# Shaping a minibinder against a cyanophage baseplate plug

The target is the cyanophage baseplate Pam3 plug gp18 domain-containing protein.

Target sequence: MGISTIPLRAIASQSVNVILAGQPCTIDLRQRGGRQYLSLSLNGTPICQGVLLVNRSAIVRAAYTGFIGDIAVIDTQGDDAPEYTGWGTRWFLAFNDAV

Starting minibinder: MNPEDQRHFLEIISILFRIDKIHTQNFSPKMKERMRKEVRRRYEILFKKIKSPKLKRMHDRIIRLIDQ

The predicted pose of the binder on its target:
């Protein structure tokens, strides 16, 4: 299956190293003003920086050169932006290798 | 989450990515309608298998998204 969830802890800020469709990535989540922001690097090269996370918006699109697939936030209980205490229970960060 | 529910959750996520593709990419109206029909068919088959109350609660939202 080309769909997966990226394991996150329910903490305000974190940096996660994951391999997504063979791509060594770093995902950095930061809390600012009650909101979660995502940065993604591939092999140390920034793909996107400081993207405000909202429900269901695809974060990385084909327009971002050099990244295969996309990442989105999934709210399983509503249509709200993620709150860090809900990572892994209400909100999930998902990866799809089929653009 | 047990392995069966996890598999169903991943399938729901796949459906949600497909819906987003229909909404955001520049397909012809005929192609979009064909894609919506296939997503609905696939989702309805999946929904019959879902036992998790948590996943079942996403149903109305998923249907609304397909119909947008």
């Amino acid at each position: 299956m080309g769909i997966s969830t990226i394991p996150l802890r329910a903490i305000a800020s974190q940096s996660v190293n994951v391999i997504l469709a063979g791509q060594p990535c770093t995902i950095d989540l930061r809390q600012r003003g009650g909101r979660q922001y995502l940065s993604l690097s591939l092999n140390g090269t920034p793909i996107c920086q400081g993207v405000l996370l909202v429900n269901r918006s695809a974060i990385v699109r084909a327009a971002y050169t050099g990244f295969i697939g996309d990442i989105a936030v999934i709210d399983t209980q509503g249509d709200d932006a993620p709150e860090y205490t809900g990572w892994g229970t209400r909100w999930f960060l998902a990866f799809n290798d089929a653009v | 989450m047990n392995p069966e529910d996890q598999r169903h959750f991943l399938e729901i996520i796949s459906i949600l990515f497909r819906i987003d593709k229909i909404h955001t990419q520049n397909f012809s109206p005929k192609m979009k309608e064909r894609m919506r029909k296939e997503v609905r068919r696939r989702y309805e088959i999946l929904f019959k298998k879902i036992k998790s109350p948590k996943l079942k609660r996403m149903h109305d939202r998923i249907i609304r998204l397909i119909d947008q």

All structures and binding effects here are computational predictions, and none has been measured.

## The end of helix 3 and the face of helix 1

Does I66L sacrifice binding strength?

Result: Yes, predicted strength falls, so the starting design remains the incumbent, the best so far. Neither Ile66 nor Leu66, in the binder's helix 3, touches the target steadily. Binder Arg61 even gains a salt bridge to target Asp79, so the contacts do not explain the loss.

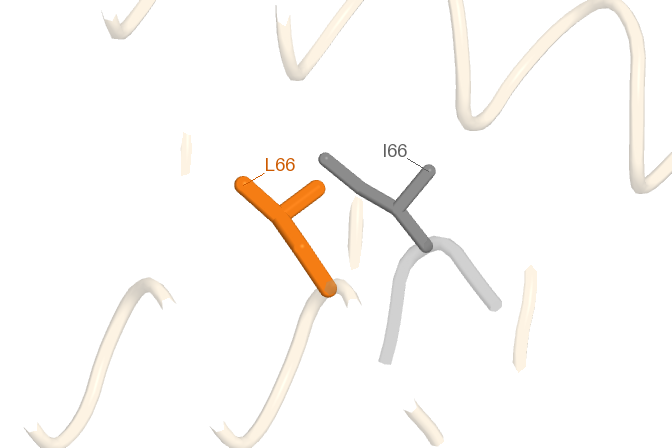
I66L, with no target residue near enough to draw; close-ups show old side chains in gray, new ones in orange and target residues in blue. These views use one predicted model apiece and draw its polar contacts as dashes; the text follows the consensus of the predictions, so the two can differ.

How would you characterise the binding outcome of I13L/F17L?

Result: Predicted binding is greatly impaired. In helix 1, Ile13 rests on target Ile3 and Ala94, while Phe17 covers those and Asp70, Ala72, Phe95 and Asn96. Leu13 meets only target Ile74, and Leu17 only Ile3 and Ile74. Binder Asp20 reaches target Arg56, but binder Lys54 loses its hydrogen bond to the target's Thr89 backbone. Reduced coverage of the strands probably matters, though the substitutions cannot be judged separately.

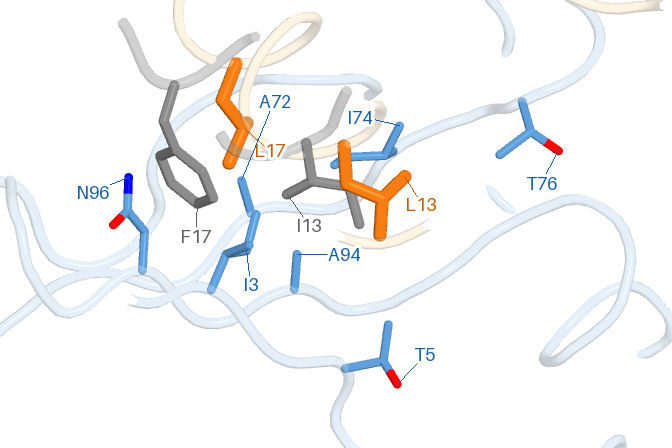
I13L/F17L beside target Ile3, Ala72, Ile74, Ala94 and Asn96.

Does F9Q/E11Q improve complementarity at the interface?

Result: No, modelled binding worsens. Phe9, in helix 1, lies against target Thr76 and Phe92, whereas Gln9 keeps only Phe92. Binder Ile13 also trades target Ile3 and Ala94 for Phe92. Position 11 makes no steady contact either way, so suspicion falls on replacing the ring with a polar amide, without proof from this pair.

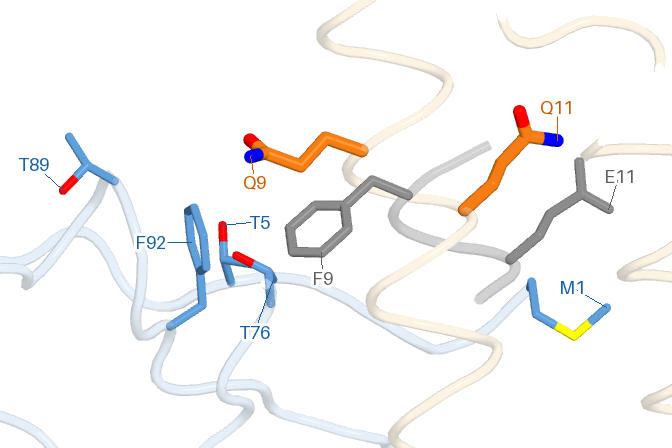
F9Q/E11Q near target Met1, Thr76 and Phe92.

## Helix 3 and the target's loops

Could you tell me whether K54R is likely to hurt the interaction?

Result: No, it is predicted to help, and this candidate becomes the incumbent. Arg54, in helix 3, preserves the hydrogen bond that Lys54 makes to the target's Thr89 backbone and also leans on target Phe92. Arginine's flat, charged tip suits an aromatic neighbour, which plausibly accounts for the gain.

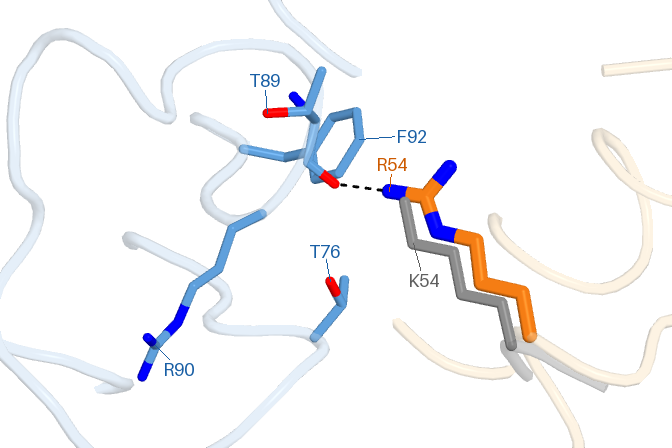
K54R with target Thr76, Thr89, Arg90 and Phe92.

Does M58F cost binding strength?

Result: Yes, a great deal of predicted strength is sacrificed. Met58, one turn along helix 3, sits on target Thr76. Phe58 touches both Thr76 and Ile74, but binder Arg54 loses target Phe92. The rigid ring may disturb packing that a flexible methionine accommodates.

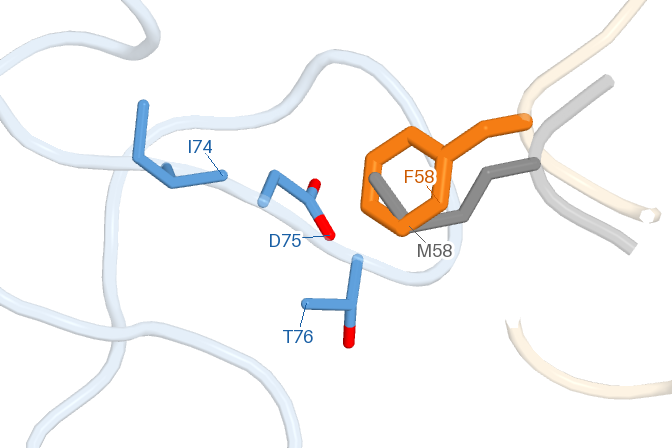
M58F against target Ile74, Asp75 and Thr76.

What is the binding outcome of M31E/R61E?

Result: Predicted binding improves, and the new incumbent carries both substitutions along with K54R. Position 31, in helix 2, has no steady target contact before or after. In helix 3, Arg61 touches target Gly78 and hydrogen-bonds to the backbones of Asp75 and Gly78. Glu61 instead forms a salt bridge with target Arg56.

That pairing is a plausible source of the gain, although this candidate does not isolate it. It also brings like charges together: binder Glu61 near target Asp79, and binder Arg64 near target Arg56.

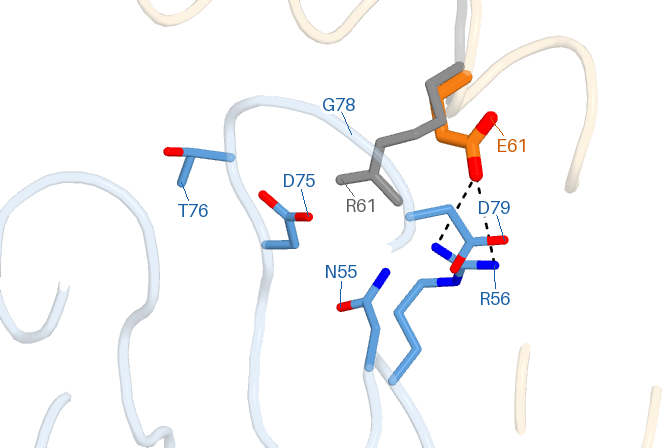
R61E among target Arg56, Asp75, Gly78 and Asp79.

Does M58F/E61R make the two surfaces fit better?

Result: No, computed binding worsens sharply. Phe58 again adds target Ile74 while binder Arg54 loses target Phe92. Arg61 exchanges the salt bridge to target Arg56 for a hydrogen bond to the Gly78 backbone. Relief from both like-charge pairings, and a new contact between binder Phe17 and target Ile3, evidently do not compensate.

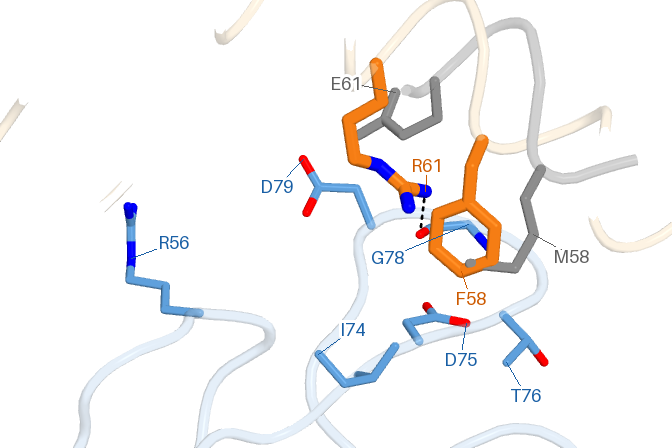
M58F/E61R with target Arg56, Ile74, Thr76, Gly78 and Asp79.

## Around target Ile74, Thr76 and Phe92

Would you say L16F is likely to hurt the interaction?

Result: No, the predicted interaction stays about the same, and the incumbent keeps Leu16. This helix 1 leucine touches target Ile74, and Phe16 holds that contact while extending to target Arg56. There seems to be room for a ring here, but little reward for it.

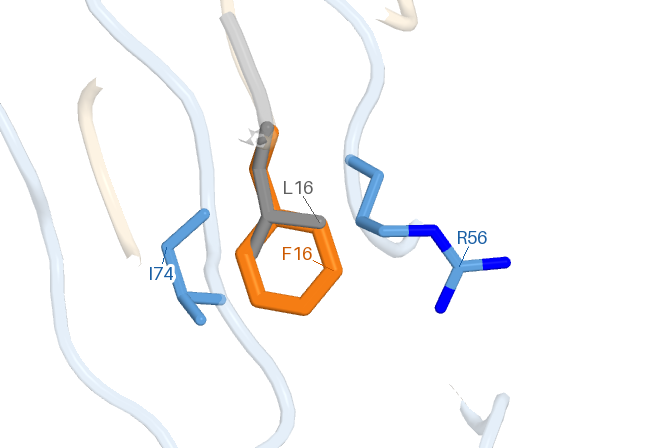
L16F next to target Arg56 and Ile74.

Does M58F sacrifice strength when Glu61 is in place?

Result: Yes, predicted strength drops. Phe58 once more spans target Ile74 and Thr76, and binder Arg54 loses target Phe92. The drop is milder than for M58F/E61R, which differs only at position 61. That favors glutamate over arginine there, at least alongside Phe58.

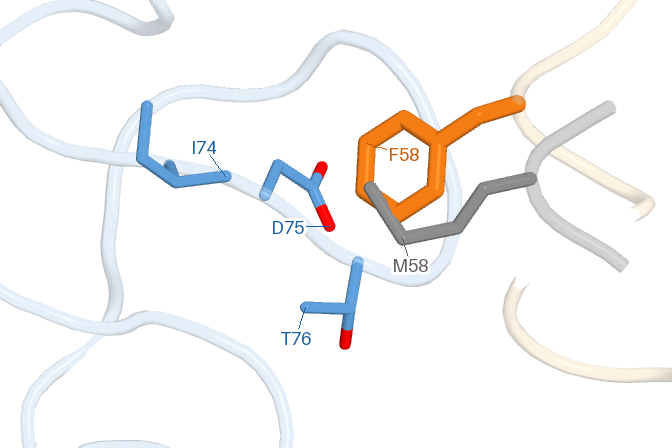
M58F beside target Ile74, Asp75 and Thr76.

How would you describe the binding outcome of F9W?

Result: Predicted binding is severely impaired. Phe9 fits against target Thr76 and Phe92, but with Trp9 the binder cannot be placed reliably. The larger double ring may not fit, so being aromatic appears insufficient.

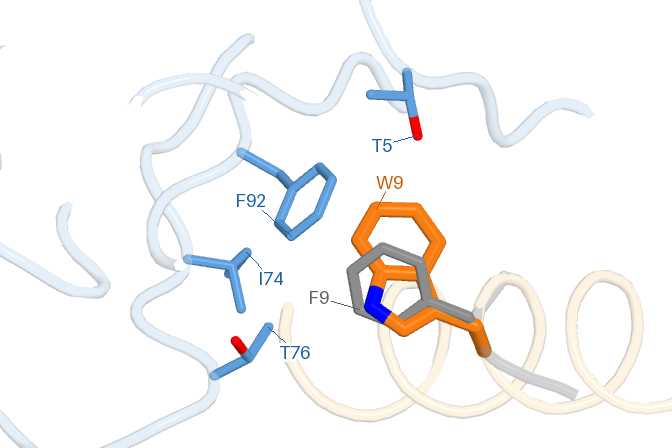
F9W with target Thr5, Ile74, Thr76 and Phe92.

Does F9M improve complementarity with the target?

Result: No, modelled binding is far weaker. Met9 retains target Phe92 but lets go of Thr76, and binder Arg54 loses Phe92, although binder Phe17 picks up target Ile3. A flexible nonpolar chain seems a poor stand-in for a flat ring that may also support Arg54.

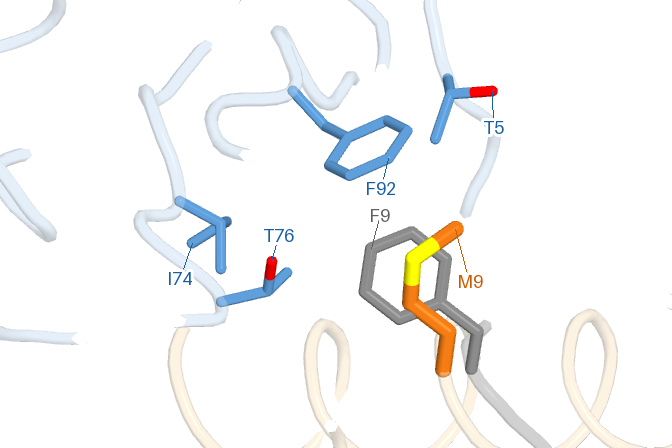
F9M near target Thr76 and Phe92.

## Target Ile3 and the neighbouring surface

Could you say whether S14A is likely to hurt the interaction?

Result: No, predicted binding is essentially unchanged, and Ser14 stays. Serine and alanine both touch target Ile3 from helix 1, suggesting that the hydroxyl is dispensable. Binder Arg64 moves away from target Arg56 without an evident net benefit.

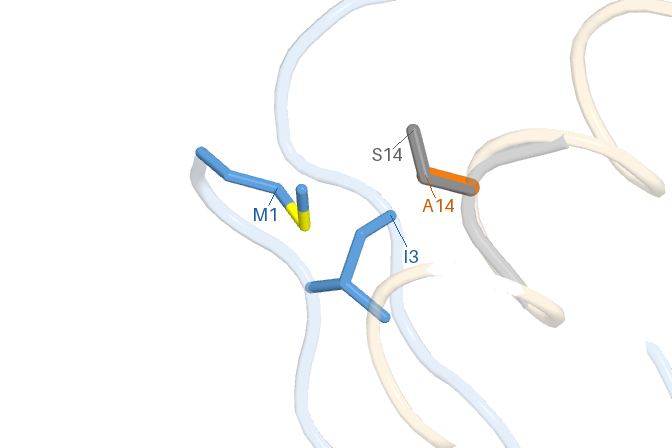
S14A beside target Met1 and Ile3.

Does M58Q give up binding strength?

Result: Yes, the predicted loss is large. Met58 rests on target Thr76, whereas Gln58 yields no trustworthy bound arrangement. Glutamine is similar in length but polar. Taken with Phe58, this suggests that the site needs both nonpolar character and an adaptable shape.

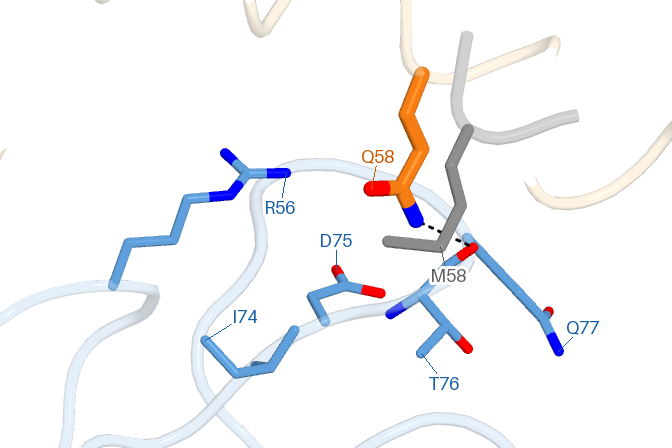
M58Q among target Arg56, Ile74, Thr76 and Gln77.

What binding outcome do you expect from F9L?

Result: Predicted binding is impaired, though less than with methionine. Leu9 likewise keeps target Phe92 and misses Thr76. Again binder Arg54 loses Phe92 and binder Phe17 gains target Ile3. Leucine probably lacks the ring's reach, but these contacts do not explain why it fares better than methionine.

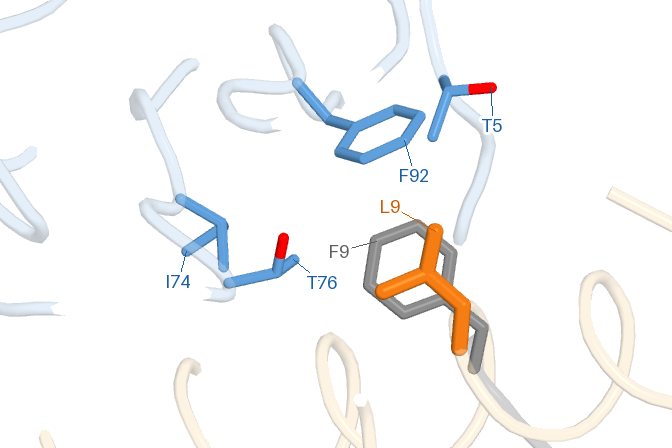
F9L with target Thr5, Ile74, Thr76 and Phe92.

## Helix 1 across the target's strands

Does F17Q improve the fit at the interface?

Result: No, computed binding deteriorates badly. The incumbent's Phe17 lies across target Asp70, Ile71, Ala72, Ala94 and Asn96, while Gln17 leaves the binder's placement uncertain. The small target alanines presumably make room for a broad nonpolar ring, which an amide cannot replace.

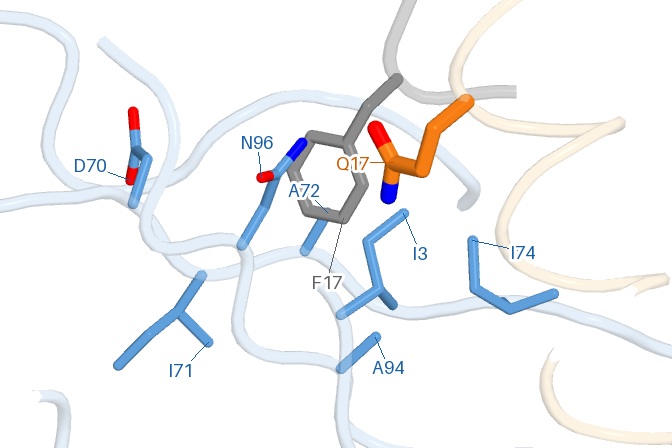
F17Q over target Asp70, Ile71, Ala72, Ala94 and Asn96.

Could you tell me whether I13A is likely to weaken the interaction?

Result: No, the predicted interaction is about the same, and Ile13 is retained. Isoleucine touches target Ile3, Ile74 and Ala94, and alanine only Ile3. Binder Ser14 also loses Ile3. However, binder Phe9 gains target Thr5 and Ile74, and binder Leu16 gains target Arg56, so the neighbours may make up for the missing bulk.

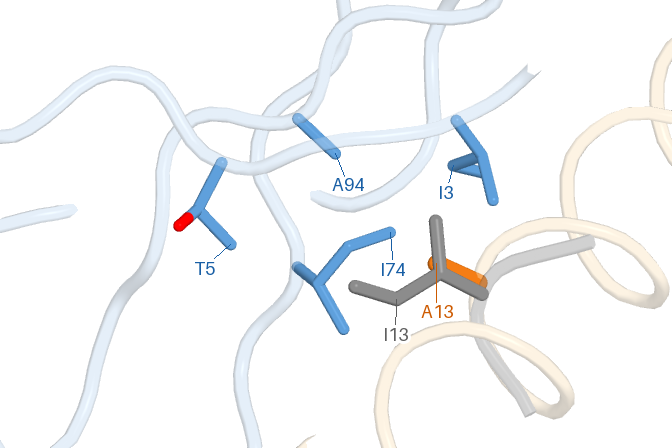
I13A with target Ile3, Thr5, Ile74 and Ala94.

Does S14N/M58T sacrifice binding strength?

Result: Yes, predicted strength falls steeply. In the incumbent, Ser14 meets target Ile3 and Met58 meets target Thr76, but this candidate has no dependable docked position. Asparagine might crowd Ile3, and threonine is shorter and more polar than methionine. Either or both could be responsible.

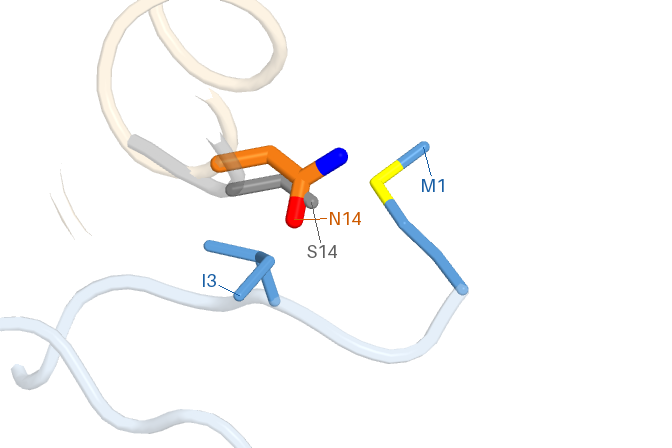
S14N near target Met1 and Ile3.

How would you characterise binding after F9N/I13Y?

Result: Predicted binding is heavily impaired. No convincing complex emerges to replace the packing of Phe9 on target Thr76 and Phe92, or of Ile13 on target Ile3, Ile74 and Ala94. Asparagine removes a ring and tyrosine adds bulk a turn away, but their effects cannot be separated.

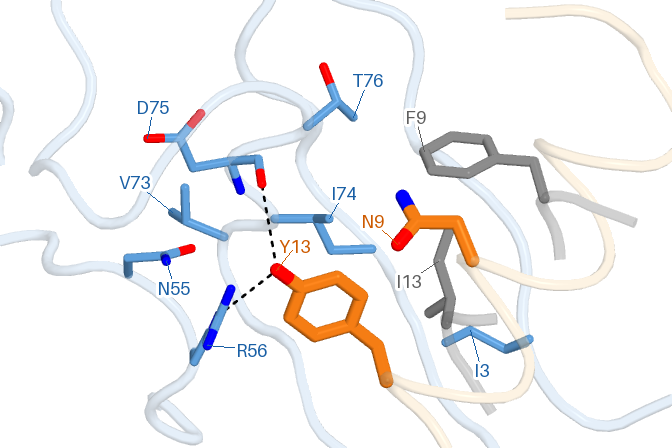
F9N/I13Y with target Ile3, Arg56, Ile74 and Thr76.

Does F17Y improve complementarity with the target?

Result: No, modelled binding becomes much worse, and the binder shifts. Tyr17 touches only target Ile3 and Asn96, abandoning Asp70, Ile71, Ala72 and Ala94. Binder Ser14 loses target Ile3, and binder Arg54 loses target Phe92. Tyrosine adds only a hydroxyl, so the site probably lacks room or a hydrogen-bonding partner for it.

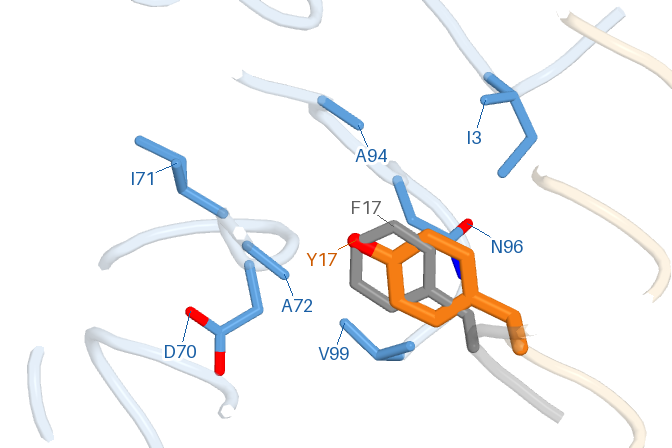
F17Y among target Ile3, Asp70, Ala72, Ala94 and Asn96.

## What this target wants from a binder

The best design overall carries M31E/K54R/R61E. It is predicted to bind better than the start, with a confidently modelled interface.

Final sequence: MNPEDQRHFLEIISILFRIDKIHTQNFSPKEKERMRKEVRRRYEILFKKIKSPRLKRMHDEIIRLIDQ

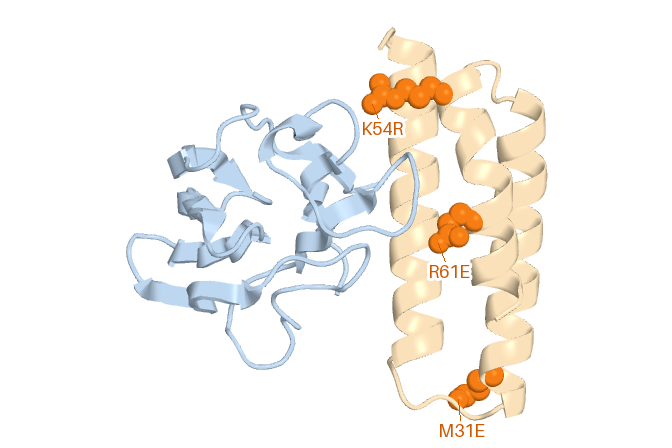
The whole final complex, with the target in pale blue, the binder in pale orange and side chains that differ from the start as orange spheres.

On helix 1, the predictions favor phenylalanine at both 9 and 17. Phe9 bridges target Thr76 and Phe92, and Phe17 covers the strands around target Ala72 and Ala94. Between and beside these rings there is some freedom: alanine is tolerated at 13 or 14, and phenylalanine at 16. Binder Leu10 and Glu11 complete this face at the target's N-terminus.

On helix 3, the predictions favor Arg54, which engages both the target's Thr89 backbone and Phe92, and a flexible, nonpolar Met58 against target Thr76. They also lean toward an acidic residue at 61 to pair with target Arg56, which binder Leu65 touches too. Glu31 is carried along, but its own contribution is unknown.

The predictions argue against replacing either phenylalanine, even with another aromatic, against a ring or a polar side chain at 58, and against leucine at 66. They also caution against chasing extra contacts: Phe58 touches more of the target than methionine does, yet its predicted binding is weaker in every setting tried.